Designing a helical minibinder against a HicB family antitoxin

This site asks a binder to handle several kinds of chemistry at once. One end is an acidic stretch of strand and loop, the middle offers nonpolar side chains and exposed backbone, and the other end is a helix with a greasy face bordered by lysines. The target is a type II toxin-antitoxin system HicB family antitoxin from an Actinomycetota bacterium, possibly one domain of it, and the binder has 66 residues. All structures and binding effects described here are computed predictions, not measurements.

Target sequence: MKDVDYYMELNYEVNIEPTPEGEYFATVPDLPGCMATAKTRDSARVSIEEAKYGWFKVALKSNVEIKEPPIERQYSGRILFRTSPAIHRFLVEESKRSGLTLNTYLNVLLTQNRCLLDRQAIEKTISRSAASIETTT

Starting binder: MSEELKERIRQFYRILRVAQEIVDRLSAAGLHRAAYRFARGVIQFPKDFFKFVEEAEAEERRRAAQ

Co-folded model of the target and the binder:
């Protein structure tokens, strides 16, 4: 079950703007009314996290719908990849031979090989897991 | 928790949505001072409401225990 900690870990967009009175006004666009003010930008970041916590905690008590941030914001596209020295050398040499940067070569390799993993079987399994939300009997 | 308290919580979030719309409309109209003053007046309401919910839950538990 999704709890407060689940939502606190999601990457909600936070807007922090200076105010005419010299403070900072923080909002969370996907959480209506989740707002905070503070005298510094750093304090506003702390205050808005506290406001989010309270917002989620009470919303969960009554099944108020909680909008989740768009999936593309949950994934930056940055990956720390660790592998053996031998594989590292192979990838560097193959990307060089192909005339591509290592990053580009890896993306091509991964994209081309998605279809070699039984993608349709993986997707069918994912679809069956999602369908369990719809009562089967 | 009683259905009455749950409905008050749902109404609270409807009020927050309206408050956000007001802030957004004032800002879009270039009325930034007014938007901020309104938002400052509203920011305390969730804190007070959350305390109310905790107290109301405790009261309901006491009544159910009697």
């Amino acid at each position: 079950m999704k709890d407060v900690d689940y939502y606190m870990e999601l990457n909600y967009e936070v807007n922090i703007e200076p105010t005419p009175e010299g403070e900072y006004f923080a909002t969370v666009p996907d959480l209506p009314g989740c707002m905070a003010t503070a005298k510094t930008r750093d304090s506003a970041r702390v205050s808005i996290e506290e406001a989010k916590y309270g917002w989620f905690k009470v919303a969960l008590k009554s099944n108020v719908e909680i909008k989740e941030p768009p999936i593309e914001r949950q994934y930056s596209g940055r990956i720390l990849f660790r592998t053996s020295p031998a594989i590292h050398r192979f990838l560097v040499e193959e990307s060089k031979r192909s005339g591509l940067t290592l990053n580009t070569y890896l993306n091509v390799l991964l994209t081309q090989n998605r279809c070699l993993l039984d993608r349709q079987a993986i997707e069918k399994t994912i679809s069956r897991s999602a369908a369990s939300i719809e009562t089967t009997t | 928790m009683s259905e009455e308290l749950k409905e008050r919580i749902r109404q609270f979030y409807r009020i927050l949505r309206v408050a956000q719309e007001i802030v957004d409309r004032l800002s879009a109209a270039g009325l930034h001072r007014a938007a901020y003053r309104f938002a400052r007046g509203v920011i305390q309401f969730p804190k007070d409401f959350f305390k109310f919910v905790e107290e109301a839950e405790a009261e309901e538990r006491r009544r159910a225990a009697q």

The binder lays two helices across the site. From the first, Ile9 and Tyr13 meet the target's helix and the loop after it, while Gln20 reaches the backbone of target Gly33. From the second, Tyr36, Ala39 and Ile43 cover the strands, and Phe50 rests on target Gly54, Trp55 and Val58. Each trial mutates the baseline, meaning the best design so far.

The first trial is Ser27Arg, and its predicted effect on binding is favorable. Ser27, on the first helix, has no steady contact with the target, whereas the longer, positive arginine forms a salt bridge with target Glu17. The surroundings adjust too. Binder Tyr36 trades its contacts with target Glu21 and Glu23 for a hydrogen bond to Glu17 and packing against Pro20, and binder Val42 settles against target Met35. The gain could come from the new charge pair, this repacking, or both. Ser27Arg enters the baseline.

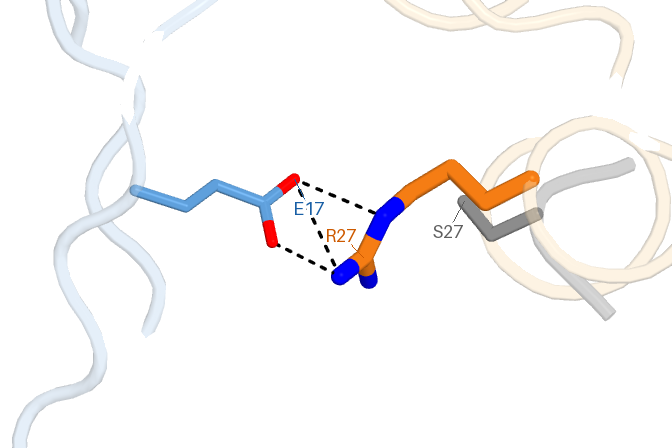
Ser27Arg beside target Glu17, with the old side chain in gray, the new one in orange and the target's residues in blue. Only one of the repeated predictions is pictured each time, with dashes for its possible hydrogen bonds; the discussion ignores those that don't recur across predictions.

With Arg17Phe, binding is expected to fall sharply relative to the baseline. Both side chains lie against target Pro32, so the local contact does not explain the drop. Farther off, binder Arg37 gains a salt bridge with target Glu21, but Val42 leaves target Met35, and the hydrogen bonds to target Ser62 from binder Arg10 and the backbone of Lys6 disappear. Perhaps the bulky ring changes how the first helix sits. Arg17 stays.

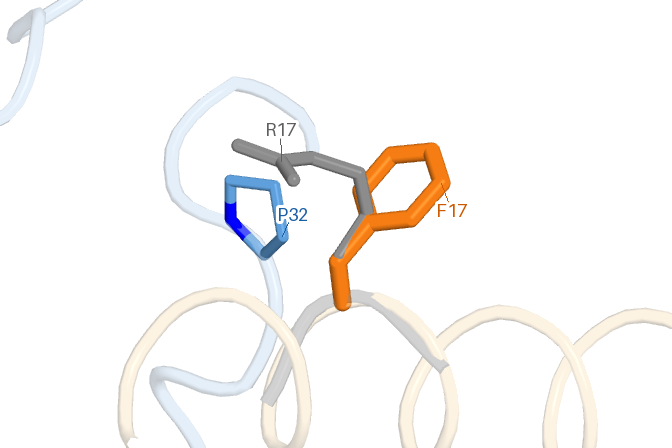
Arg17Phe and target Pro32.

Given Ala34Pro, the model expects essentially unaltered binding. Neither residue makes steady contact with the target from this spot on the second helix. Proline often disrupts helices, but it appears to be tolerated here, and the baseline is unchanged.

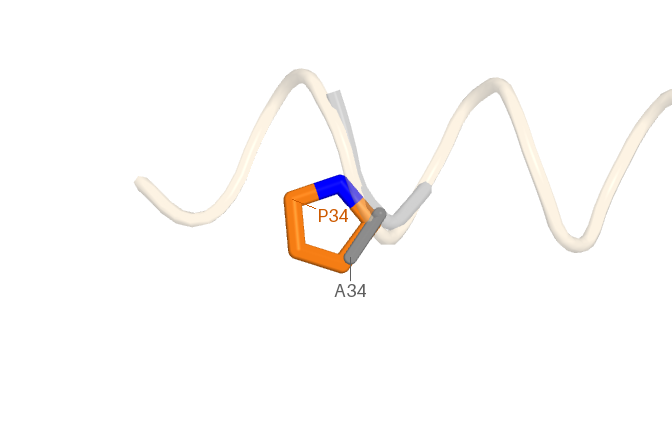
Ala34Pro, with no target residue close enough to be drawn.

Glu54Asp is predicted to be neutral for binding. In the baseline, this glutamate on the second helix only grazes target Lys57, and the shorter aspartate has no steady partner. So marginal a contact seems to cost little when it goes. Glu54 is retained.

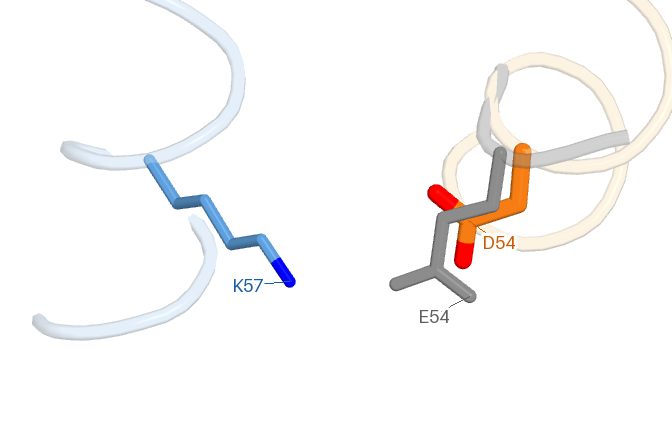
Glu54Asp and target Lys57.

The Tyr13Phe/Arg37Glu variant is predicted to bind more weakly than the baseline. Binder Tyr13 packs against target Trp55, Val58, Ala59 and Val64 and hydrogen-bonds to the backbone of Trp55 and Ala59. Phenylalanine keeps the packing but lacks the hydroxyl for those bonds. Meanwhile Glu37 replaces an arginine that had no steady contact and puts negative charge near target Glu21. The Lys6 and Arg10 bonds to target Ser62 also go. Either mutation could be responsible, and neither is kept.

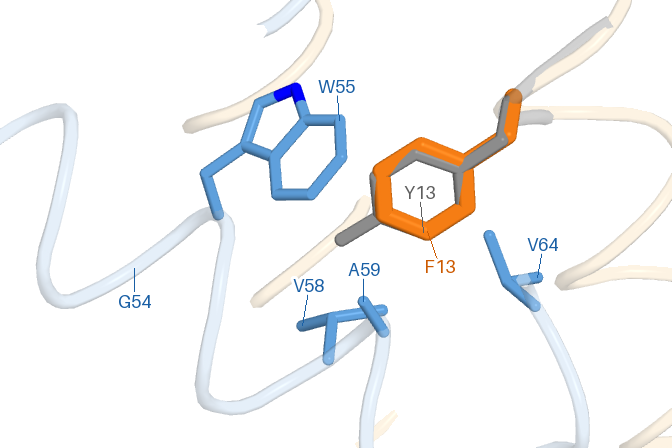
Tyr13Phe among target Gly54, Trp55, Val58, Ala59 and Val64.

The predicted effect of Ile9Glu/Arg40Phe is severely detrimental. In the baseline, binder Ile9 packs against target Val58 and Ser62, and Arg40 pairs with target Glu23. The variant cannot be placed on the target with confidence, so its contacts are unknown. Pushing a carboxylate against a nonpolar patch is a plausible cause, but the simultaneous swap of a charged arginine for an aromatic ring may matter too. The baseline stands.

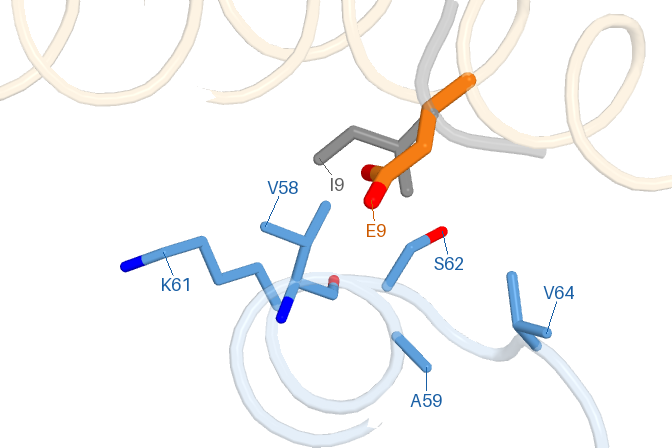
Ile9Glu, with the variant laid onto the earlier design's pose, near target Val58, Ala59, Lys61, Ser62 and Val64.

With Arg40Tyr/Glu57Asp, binding is expected to drop far below the baseline. Tyr40 gives up the salt bridge to target Glu23 and leans on target Thr37. Asp57 keeps the salt bridge to target Lys61 but loses the packing that the longer glutamate provided. Elsewhere, binder Arg61 comes close to that same lysine, pitting like charges against each other, and binder Tyr36 loses its bond to target Glu17. At target Ser62, the earlier hydrogen bonds give way to one from Arg10 to the backbone. These scattered changes cannot be assigned to one mutation, and the pair is dropped.

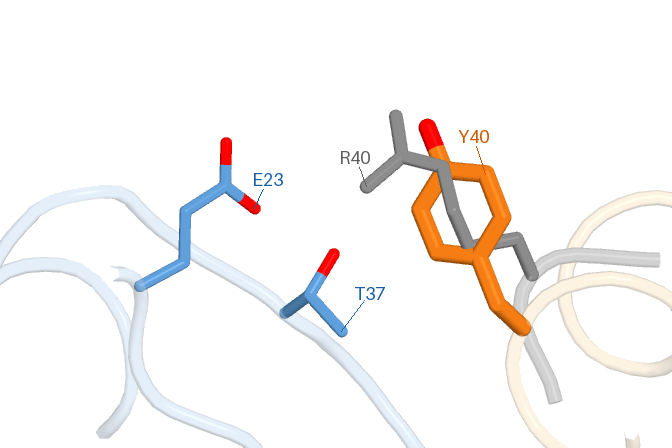
Arg40Tyr with target Glu23 and Thr37.

Given Gln11Glu/Pro46Asn, the model expects improved binding. Position 11, on the first helix, has no steady target contact before or after. Pro46, in the second helix, has none either, but the asparagine replacing it hydrogen-bonds to the backbone of target Gly33. A small amide suits the exposed backbone of a glycine, and removing a mid-helix proline may also steady the binder. That makes Pro46Asn the more obvious candidate, although the added charge at position 11 could contribute and neither is tested alone. Both join Ser27Arg in the baseline.

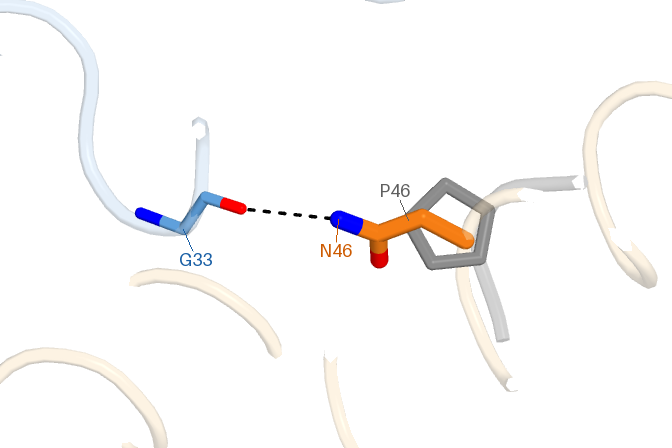
Pro46Asn and target Gly33.

Arg17Gln is predicted to be neutral for binding. Glutamine packs against target Pro32 just as arginine does, which suggests that this contact needs no positive charge. The baseline keeps arginine.

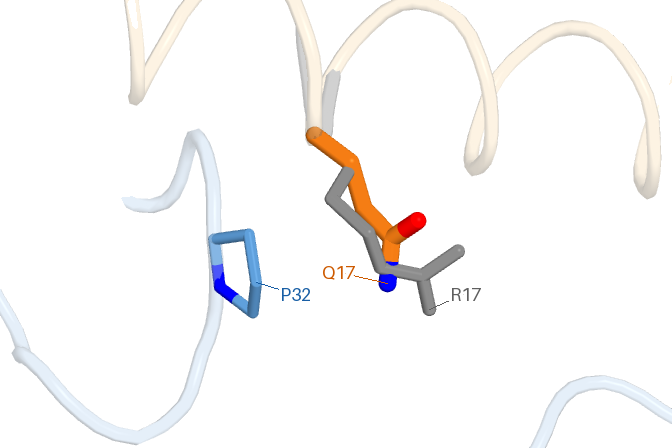
Arg17Gln and target Pro32.

The Arg17Pro/Arg33Glu variant is expected to bind on a par with the baseline. Binder Pro17 still touches target Pro32, while Glu33, on the second helix, turns a salt bridge with target Glu21 into a close approach of like charges. New packing appears between binder Leu16 and target Trp55, and between binder His32 and target Pro20. That may offset the repulsion, or the exposed salt bridge may simply be worth little. Neither mutation is carried forward.

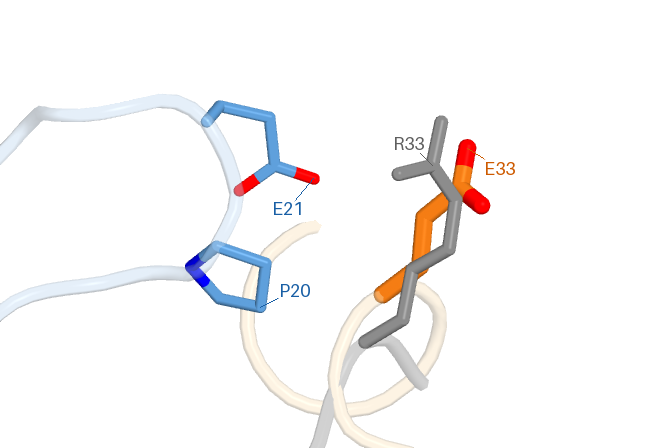
Arg33Glu with target Pro20 and Glu21.

The predicted effect of Glu57Ile is neutral. Isoleucine loses the salt bridge with target Lys61 but still packs against it. A lysine has a long hydrocarbon stem, and contact with that stem may serve as well as pairing with its charge. Glu57 remains.

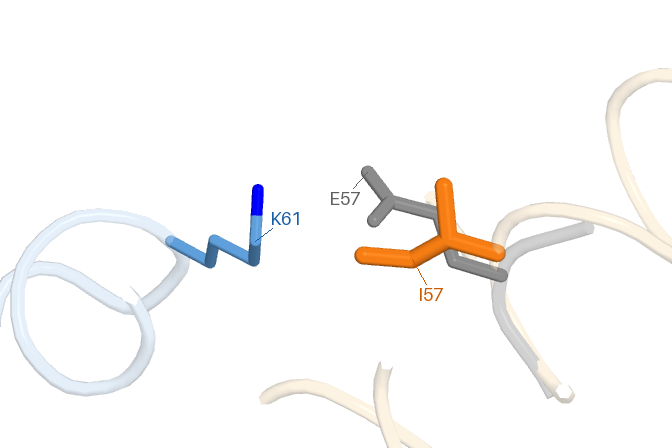
Glu57Ile and target Lys61.

With Leu16Arg/Tyr36Phe, binding is expected to decrease. Binder Arg16 keeps the leucine's packing on target Gly33, adds a hydrogen bond to its backbone and reaches target Trp55. Phe36 packs on target Thr19 as the tyrosine does. However, binder Phe50 loses Trp55, and the bonds to target Ser62 again give way to one between Arg10 and its backbone. The arginine may be intruding on a nonpolar cluster, though the missing hydroxyl at position 36 cannot be excluded. The baseline is unchanged.

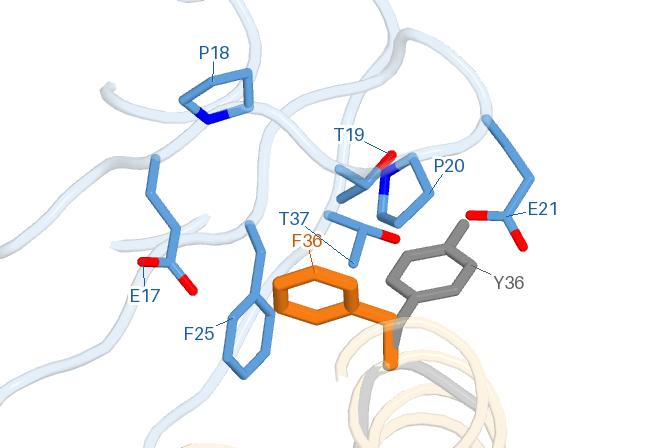
Tyr36Phe with target Glu17, Pro18, Thr19, Pro20, Glu21, Phe25 and Thr37.

Given Tyr13Asp/Tyr36Glu, the model expects greatly diminished binding. Binder Asp13 retains only the contact with target Val64, abandoning the tyrosine's other packing and its backbone hydrogen bonds. Glu36 keeps the packing on target Thr19 and adds a hydrogen bond to it, but presses its charge against target Glu21. The salt bridge from binder Arg33 to Glu21 goes, as do the bonds to target Ser62. New packing by binder Arg27, His32 and Phe49, on target Phe25, Pro20 and Val58 respectively, evidently does not compensate. Acids seem poorly suited to a greasy patch and an acidic loop, though their shares of the loss are unknown. Both tyrosines stay.

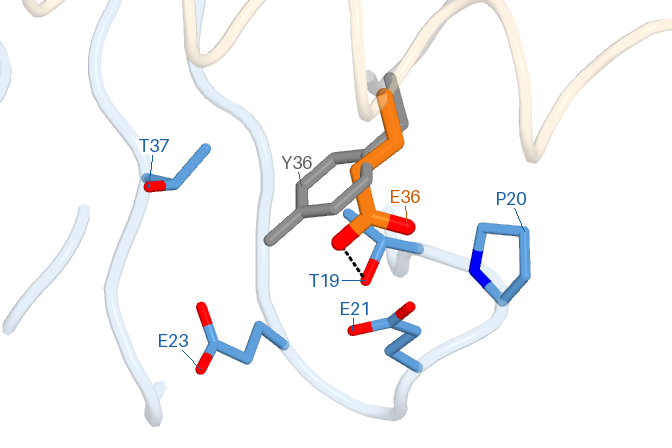
Tyr36Glu with target Thr19, Pro20, Glu21, Glu23 and Thr37.

Arg40Tyr on its own is predicted to be neutral for binding. The salt bridge to target Glu23 goes and the tyrosine merely brushes target Thr37, so the bridge appears dispensable. The large predicted loss with Arg40Tyr/Glu57Asp therefore points toward Asp57 or the combination, with the caveat that the baseline has changed since then. Arg40 is retained.

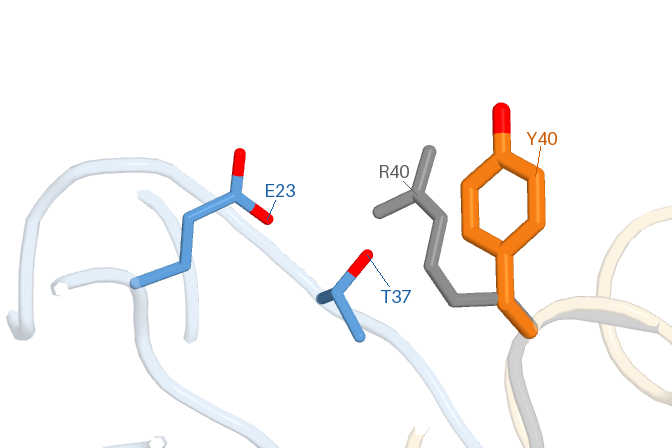
Arg40Tyr with target Glu23 and Thr37.

The Arg37Lys variant is expected to bind about as well as the baseline. Binder Arg37 is only just in touch with target Glu21, and lysine preserves the charge without making a steady contact. Little changes at the interface, and the mutation is not adopted.

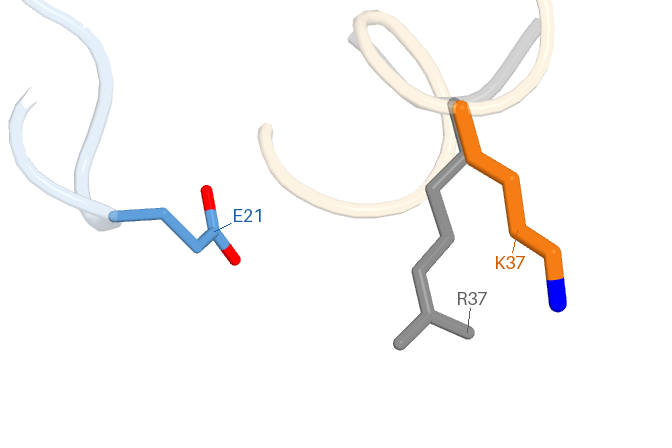
Arg37Lys and target Glu21.

The predicted effect of Arg27Val is neutral. Valine has no steady target contact, so the salt bridge to target Glu17 vanishes at no evident cost. This cautions against crediting the earlier Ser27Arg gain to that bridge alone. Replacing serine may itself have helped, or the later mutations may have made the bridge redundant. Arg27 stays.

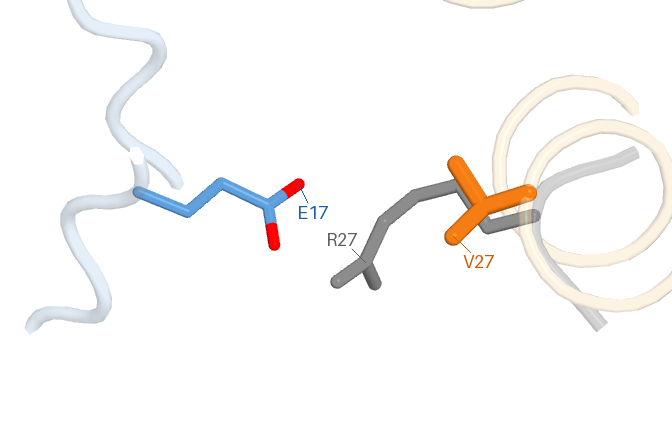
Arg27Val and target Glu17.

The best design overall is thus Gln11Glu/Ser27Arg/Pro46Asn. It is predicted to bind far better than the starting binder, with a confidently modelled interface.

Final binder: MSEELKERIREFYRILRVAQEIVDRLRAAGLHRAAYRFARGVIQFNKDFFKFVEEAEAEERRRAAQ

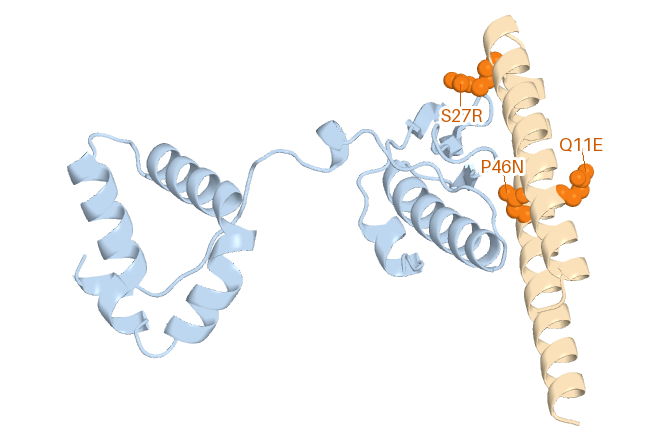
The final complex, with the target in pale blue, the binder in pale orange and the side chains that differ from the start as orange spheres.

The predictions favor a binder that covers the nonpolar face of the target's helix and satisfies exposed backbone. That means a hydrophobic residue at binder position 9, tyrosine at 13 to combine packing with hydrogen bonds, and Leu16 and Phe50 left in place near target Trp55. Amides at binder positions 20 and 46 suit the backbone of target Gly33, and tyrosine remains the best-supported choice at 36. Much of this evidence comes from paired mutations. Binder Val23, Ala39, Val42 and Ile43 supply nonpolar cover around target Phe25 and Met35, but are never varied.

The predictions are more permissive at the charged rim. Arginine at binder position 27 improves on serine, yet the salt bridges from 27, 33, 40 and 57 can each be lost with little modelled effect, and position 17 accepts glutamine or, in a paired change, proline. They disfavor phenylalanine at 17 and the combinations that put acids at 9, 13 or 36, arginine at 16, or aspartate at 57. They also favor preserving the hydrogen bonds from binder Lys6 and Arg10 to target Ser62, which are lost or rearranged in every variant with a reliable pose that is predicted to be weaker, though that may be a symptom rather than a cause.